Student: What is the target, and where does the binder sit?

Tutor: It is a DUF4286 domain-containing protein from Legionella, or possibly one domain of it. A helical minibinder of 82 residues lies across a site of strands, loops and helices. All structures and outcomes here are computed, not measured.

Student: These are the sequences.

Target: MIKYEISVEIHPDIFDKYMVWLNTHVGKLLDIEGFLKAEVLTCIETEAVTWKKIKVDYYVKNYLAYQSYLENQAAAMRSEVPDDFKGLYSVERKIYEISEVINH

Starting binder: MSEKEKRKELVEELRKKIEKIEDFFDEKQKKDAEIQLENLKKAKDNDDFKKILKSFKTEFEDADDELKYKIDKAIEEVRKKL

A model of the two together, with the target as the first chain:
């Protein structure tokens, strides 16, 4: 299983609008084959900073499904960001293989 | 030189670097670059300026590798002088 993590920094002027848009956008990614669930994370310990930070973690069934997403859908999905958000957010993307799941 | 005057100088430097590579831009990329250059002029402090530079890189993340390299290089050259 793969975790596809997107770290987003968002200008405060658009944060509320970005979060509303993000909920719809995440739902569209979950309709893509191999995308199993998503978590939208906000930091509990908030700093007095200019831009707000969130993470979006997608759980993807395997690396082939992730590669298929990159080749076939990623550009279209990334182009869905509204024009009025441009210049007011940034993203960093990382992928992880989930080696172990440890439960009680 | 004040921090604000330095930022204005760096915006003009970045604009000139962008102009040298605009032949590789489509119309959307030209529009997006101009929006980002205007946002850099409006930055309230150096931290805000650095975040807008990072957002500029995000706008070109799906460009071909050569264009992305040229943009990343131009942005980094300006960021280092801040």
């Amino acid at each position: 299983m793969i975790k596809y993590e997107i770290s987003v920094e968002i200008h405060p002027d658009i944060f509320d609008k970005y979060m509303v848009w993000l909920n719809t956008h995440v739902g569209k990614l979950l309709d893509i084959e191999g995308f199993l669930k998503a978590e939208v994370l906000t930091c509990i310990e908030t700093e007095a900073v200019t831009w707000k930070k969130i993470k979006v973690d997608y759980y993807v069934k395997n690396y082939l499904a992730y590669q298929s997403y990159l080749e076939n859908q990623a550009a279209a999905m990334r182009s869905e960001v509204p024009d009025d958000f441009k210049g007011l957010y940034s993203v960093e993307r990382k992928i992880y293989e989930i080696s172990e799941v440890i439960n009680h | 030189m004040s921090e604000k005057e330095k930022r204005k100088e760096l915006v003009e430097e970045l604009r000139k670097k962008i102009e040298k590579i605009e032949d590789f831009f489509d119309e959307k990329q030209k529009k997006d670059a101009e929006i980002q250059l205007e946002n850099l002029k409006k930055a309230k402090d150096n931290d805000d300026f650095k975040k807008i530079l990072k957002s500029f890189k995000t706008e070109f993340e799906d460009a071909d590798d050569e264009l992305k390299y040229k943009i990343d290089k131009a942005i980094e050259e300006v960021r280092k002088k801040l």

I begin with D32Q. The binder's Asp32, in helix 2, packs against the target's Lys86 and forms a salt bridge with it.

Tutor: Predicted affinity is about the same. Gln32 only grazes the target's Lys86 and Gly87, so the bridge seems dispensable. The start remains the running best.

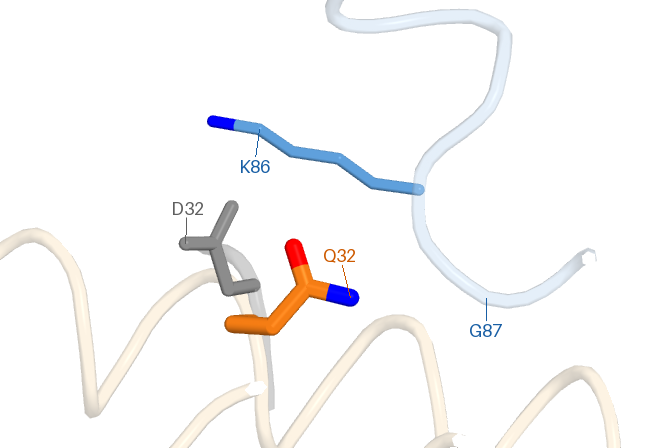
D32Q near the target's Lys86 and Gly87, with the old side chain gray, the new one orange and target residues blue. In every panel, a dashed line is a polar contact in that particular model; the text follows the consensus of the predictions, so the two can differ.

Student: What about Q36D/N39Y/S55L/E59Q? The binder's Gln36 and Asn39 brush the target's Lys86 and Gly87. In helix 3, Ser55 hydrogen-bonds to the target backbone at Gly87 and Tyr89, and Glu59 rests against Lys86.

Tutor: This variant is expected to be a weaker binder. It finds no reliable docking position, and no single edit can be blamed.

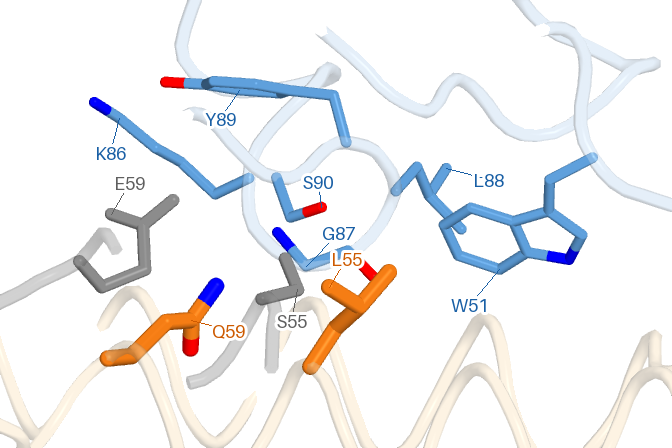
S55L and E59Q with the target's Trp51 and Lys86 through Ser90.

Student: And S55Q alone, replacing that backbone-bonding serine?

Tutor: Computed binding goes down, again with an uncertain placement. Glutamine may be too long for a spot so close to the target's backbone.

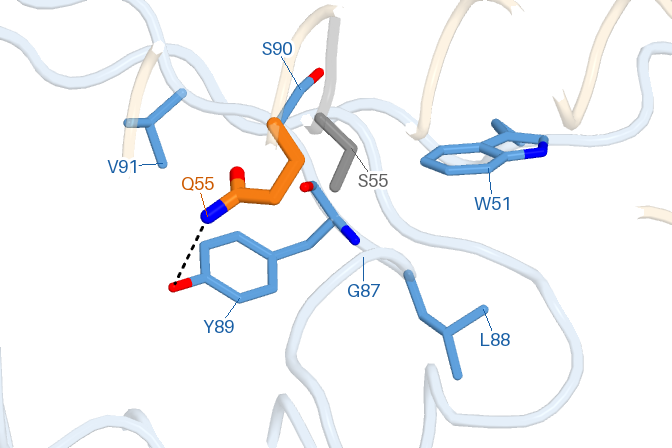
S55Q with the target's Trp51 and Gly87 through Val91.

Student: In T58S, the binder's helix 3 threonine starts out against the target's Tyr89 and Ser90, hydrogen-bonded to the Val91 backbone.

Tutor: It scores level with the running best. Ser58 keeps only the Ser90 contact, but new salt bridges to the target's Asp83 and Lys86 may compensate.

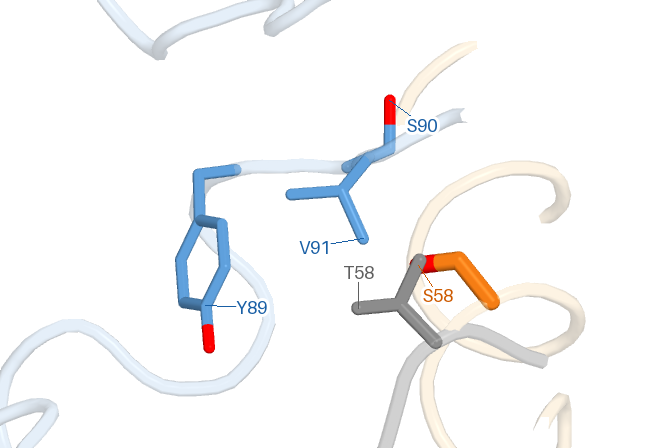
T58S beside the target's Tyr89, Ser90 and Val91.

Student: What does N39Q do? The binder's Asn39, in helix 2, hardly reaches the target's Lys86 and Gly87.

Tutor: Predicted affinity is much higher, making this the running best. Gln39 lies against the target's Gly87 and Leu88, while the binder's Lys31 pairs with Asp83 and its Ile35 meets Lys86. The extra methylene probably supplies the reach to seat helix 2 on this loop.

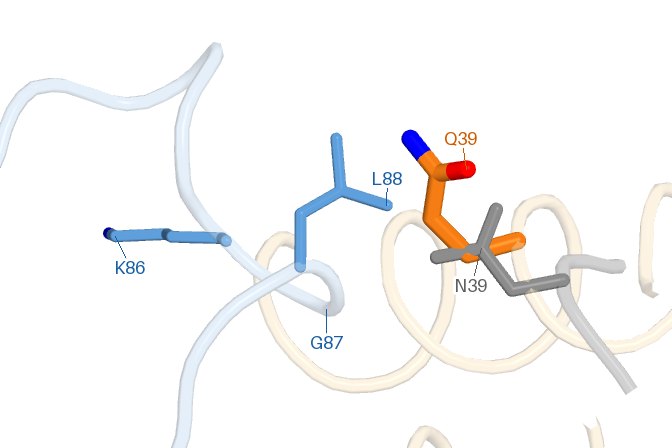
N39Q with the target's Lys86, Gly87 and Leu88.

Student: D62S changes a binder loop residue that forms a salt bridge with the target's Arg78.

Tutor: Computed binding holds steady, and Asp62 stays. Serine scarcely meets Arg78, suggesting the bridge adds little, as is common for exposed charge pairs.

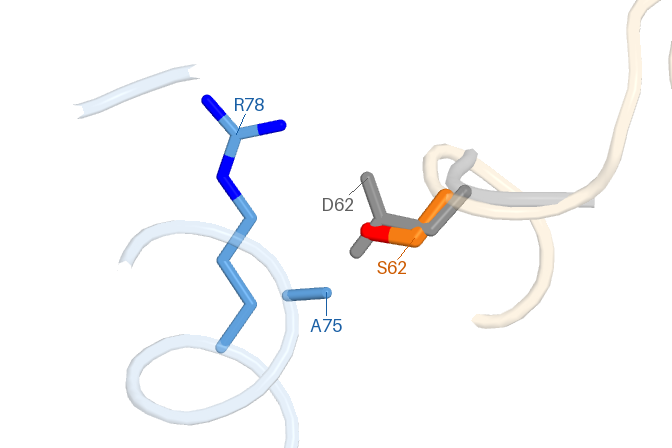
D62S near the target's Ala75 and Arg78.

Student: How about K54H/E59Q? The binder's Lys54, in helix 3, bridges to the target's Glu9 and Glu92 and lies against Ser90. Its Glu59 now pairs with Lys86.

Tutor: The variant scores below the running best. His54 just skims Ser90, and Gln59 touches Lys86 without a charge pair. Losing a positive charge beside the target's glutamates could explain it, though the edits aren't separated.

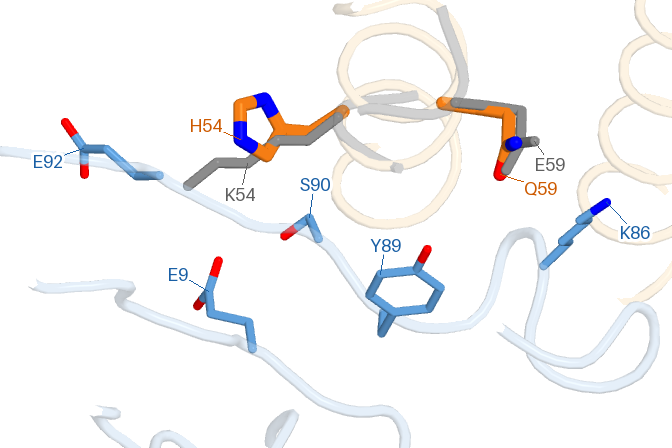
K54H and E59Q with the target's Glu9, Lys86, Tyr89, Ser90 and Glu92.

Student: With K51I, the old binder lysine in helix 3 pairs with the target's Glu9 and leans on the target's Trp51.

Tutor: That edit is computed to be strongly unfavorable. Isoleucine still meets the tryptophan but offers Glu9 no polar partner, which is a likely cost.

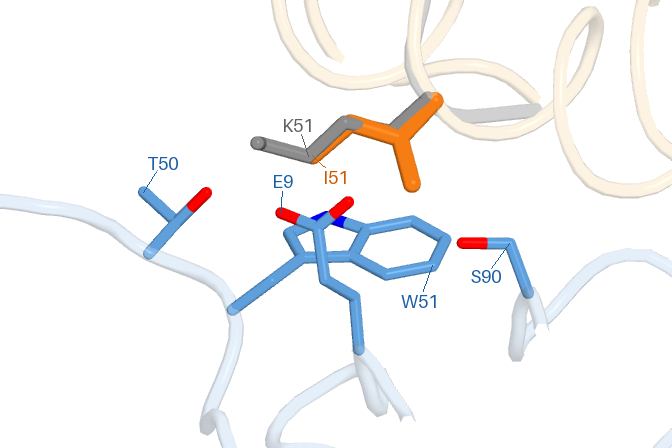
K51I among the target's Glu9, Thr50, Trp51 and Ser90.

Student: Consider D32K/Q39D/K54T/S55Y. In order, these binder residues contact the target's Lys86, Gly87 and Leu88, the two glutamates, and the backbone around Gly87.

Tutor: Computed binding goes down sharply, and no dependable complex emerges. Lysine facing Lys86 or tyrosine crowding the backbone might contribute, but the causes can't be untangled.

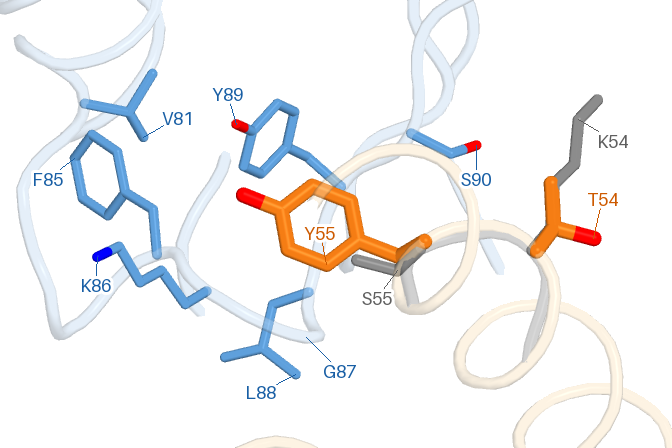
S55Y and K54T laid onto the earlier design's pose, with the target's Val81 and Phe85 through Ser90.

Student: And K51H, at the binder lysine between the target's Glu9 and Trp51?

Tutor: This is expected to be a stronger binder and becomes the running best. His51 packs against both and hydrogen-bonds to Glu9. Unlike isoleucine, its flat, polar ring may suit both an aromatic neighbor and an acidic one.

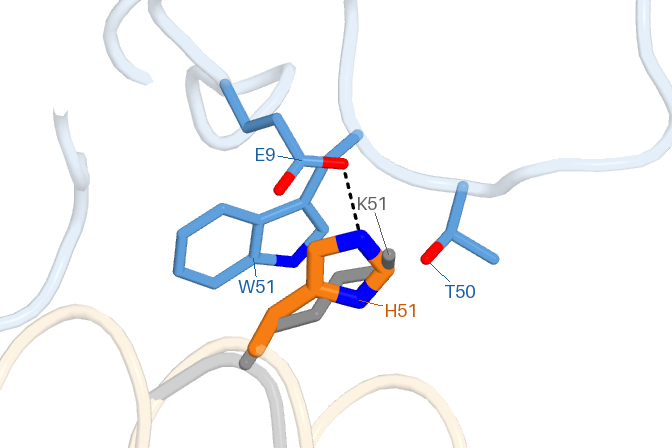
K51H with the target's Glu9, Thr50 and Trp51.

Student: What of D47T/K54S? The binder's Asp47, in helix 3, hydrogen-bonds to the target's Thr50, and Lys54 still pairs with Glu9.

Tutor: Predicted affinity is far lower. Thr47 has no lasting target contact, and Ser54 only brushes Ser90. Two polar links vanish together, so either could matter.

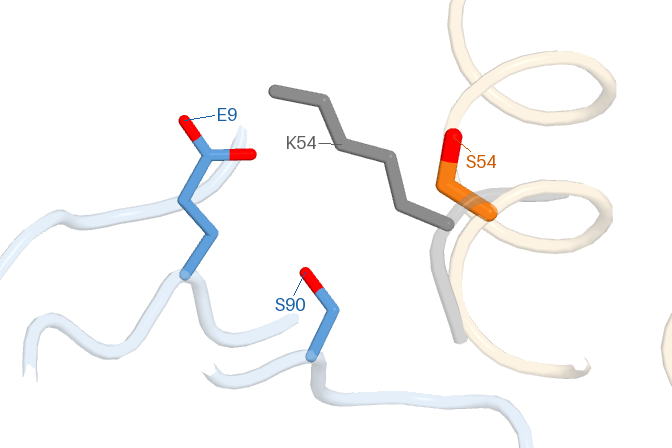
K54S near the target's Glu9 and Ser90.

Student: S55T/D62E alters the binder's serine at the target's Gly87 and Tyr89, and its aspartate at Arg78.

Tutor: The pair is computed to be unfavorable. Glu62 preserves the bridge, while Thr55 presses on the target's Trp51 and Gly87 without the backbone hydrogen bonds. Threonine's added methyl is the likelier culprit.

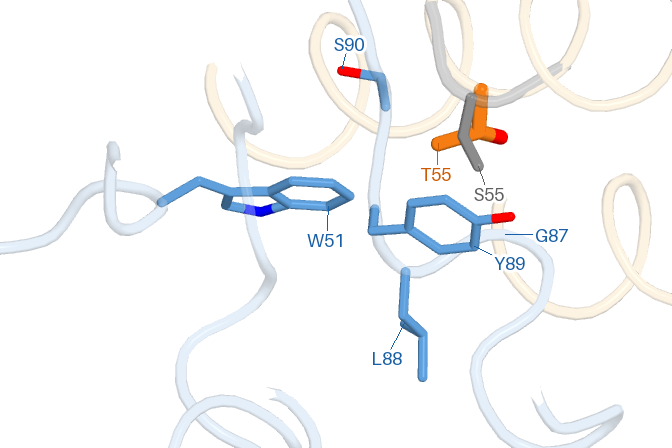
S55T with the target's Trp51 and Gly87 through Ser90.

Student: How does S55N fare at that same backbone contact?

Tutor: It scores below the running best, although Asn55 keeps both hydrogen bonds. The binder's His51 loses Glu9 and its Thr58 loses Ser90, so a larger side chain may displace helix 3. That would fit every replacement tried here.

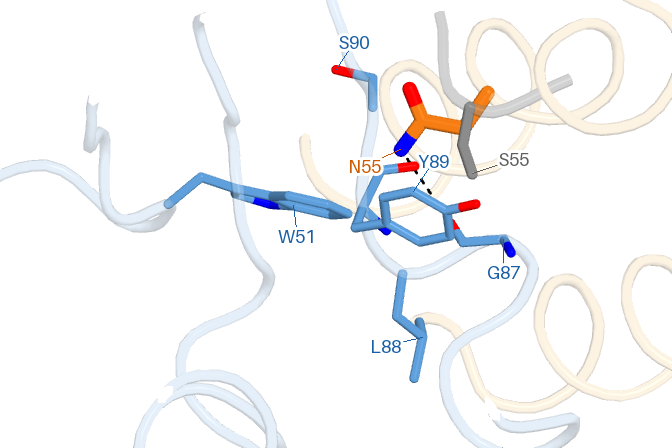
S55N beside the target's Trp51 and Gly87 through Ser90.

Student: Now Q36I/E59Q. The binder's Gln36 lightly touches the target's Lys86 and Gly87, and Glu59 pairs with Lys86.

Tutor: Computed binding goes up, and both edits join the running best. Ile36 settles onto Gly87, while Gln59 stays against Lys86 and hydrogen-bonds to the target's Tyr89. Better loop coverage may help, though neither edit is isolated. The binder's His51 loses Glu9, so that bond appears optional.

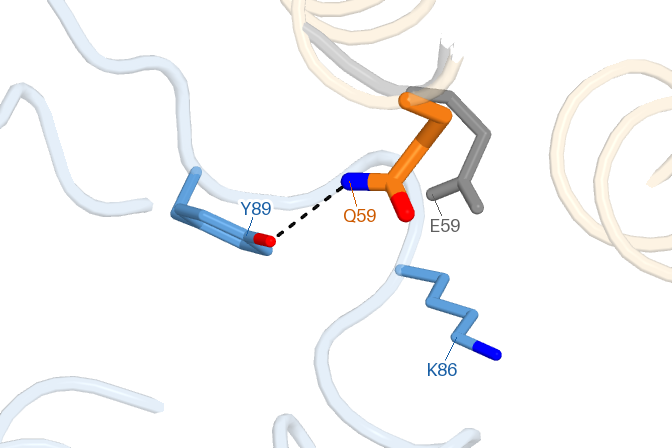
E59Q with the target's Lys86 and Tyr89.

Student: What about F25M/D45N/D47M/I75V? The binder's Asp47 now only grazes the target's Thr50. Phe25 and Asp45, in loops, and Ile75, in helix 4, make no consistent target contact.

Tutor: Predicted affinity is higher, so all four carry forward. Only Met47 reaches the target, lying against Trp51, where a flexible nonpolar chain plausibly fits. The others could act indirectly. The binder's Ser55 also loses its hydrogen bonds to Gly87 and Tyr89, hinting that its size matters more.

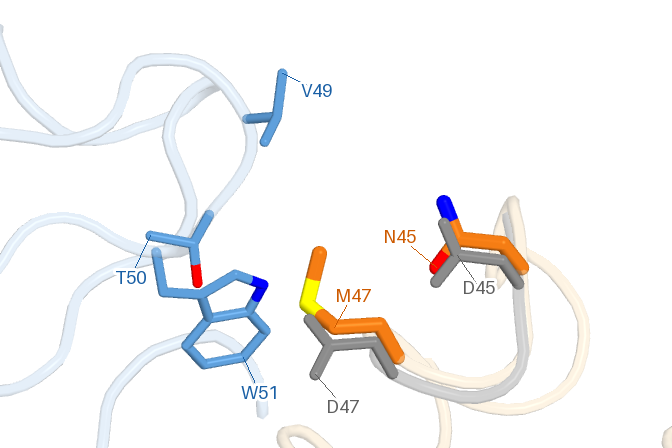
D47M and D45N near the target's Val49, Thr50 and Trp51.

Student: In K28D/M47W/H51V/Q59N, the binder's Lys28, in helix 2, sits near the target's like-charged Lys86. Met47 and His51 touch the target's Trp51, and Gln59 touches Lys86.

Tutor: The variant is expected to be a much weaker binder. Asp28 has no stable contact, Trp47 meets Thr50 instead, and Asn59 nearly loses Lys86. Val51 puts a nonpolar group against Glu9, recalling isoleucine, but blame may be shared.

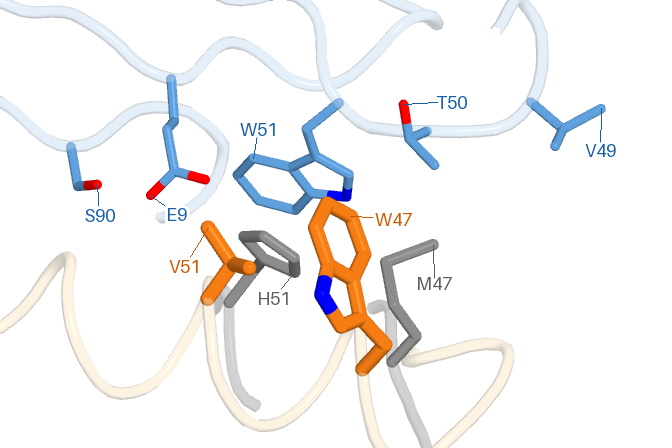
H51V and M47W with the target's Glu9, Val49, Thr50, Trp51 and Ser90.

Student: And K31N, where the binder's helix 2 lysine pairs with the target's Asp83?

Tutor: Predicted affinity is essentially unchanged, and Lys31 stays. Asparagine only skims Asp83, so this bridge also seems expendable.

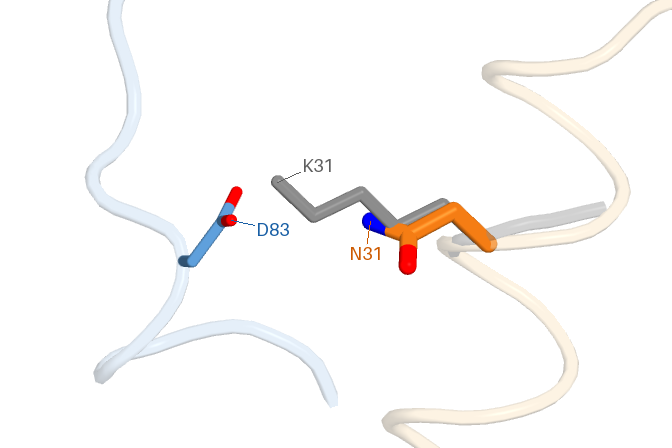
K31N beside the target's Asp83.

Student: What happens with D32W/M47N/T58S/Q59L? The binder's Asp32 and Gln59 touch the target's Lys86, Met47 touches Trp51, and Thr58 spans Tyr89 to Val91.

Tutor: It scores far below the running best. Trp32 and Leu59 meet Lys86 without charge pairing, Asn47 trades Trp51 for a hydrogen bond to Thr50, and Ser58 covers less of the strand. The binder's Ile35 and Ile36 lose Asp83 and Gly87 too. Reduced packing may be responsible, but no edit is singled out.

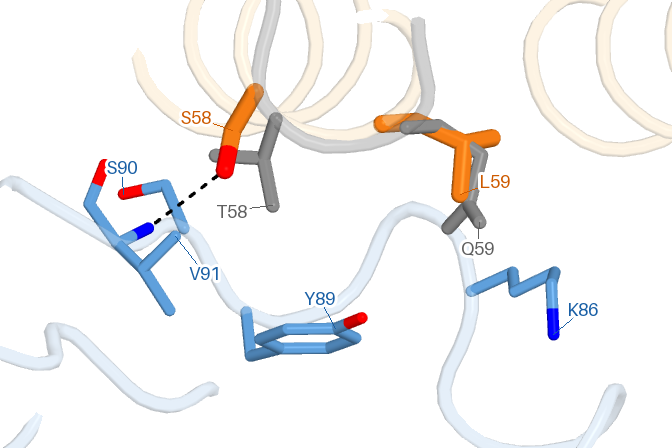
T58S and Q59L with the target's Lys86, Tyr89, Ser90 and Val91.

Student: Which design is best overall?

Tutor: The one carrying F25M/Q36I/N39Q/D45N/D47M/K51H/E59Q/I75V. It scores far above the start, with a confidently predicted interface.

Final binder: MSEKEKRKELVEELRKKIEKIEDFMDEKQKKDAEIILEQLKKAKNNMDFKHILKSFKTQFEDADDELKYKIDKAVEEVRKKL

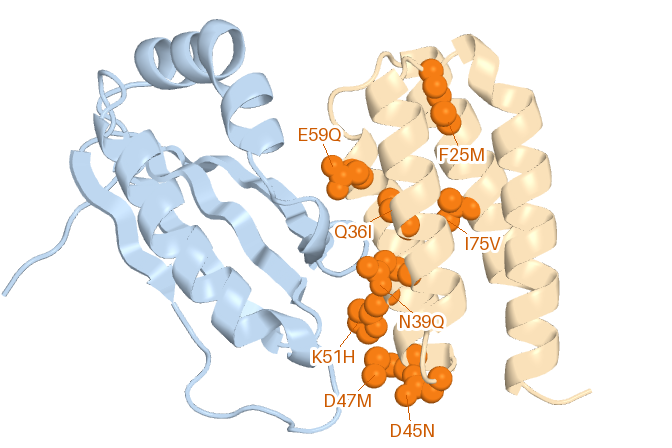
The whole final complex, target pale blue and binder pale orange, with side chains that differ from the start as orange spheres.

Student: So what does this target want?

Tutor: The predictions favor close packing on its Lys86 to Leu88 loop and its Trp51. On the binder, that means glutamine at 39 for reach, a polar ring such as histidine at 51, and a small serine at 55. Ile36, Met47 and Gln59 belong to improved variants, though only in combination. Lys54 seems worth keeping opposite the target's Glu9, while Thr58 covers the strand, where serine alone was tolerated.

The predictions disfavor larger side chains at binder position 55 and branched nonpolar ones at 51. The salt bridges from binder positions 31, 32 and 62 each appear to count for little.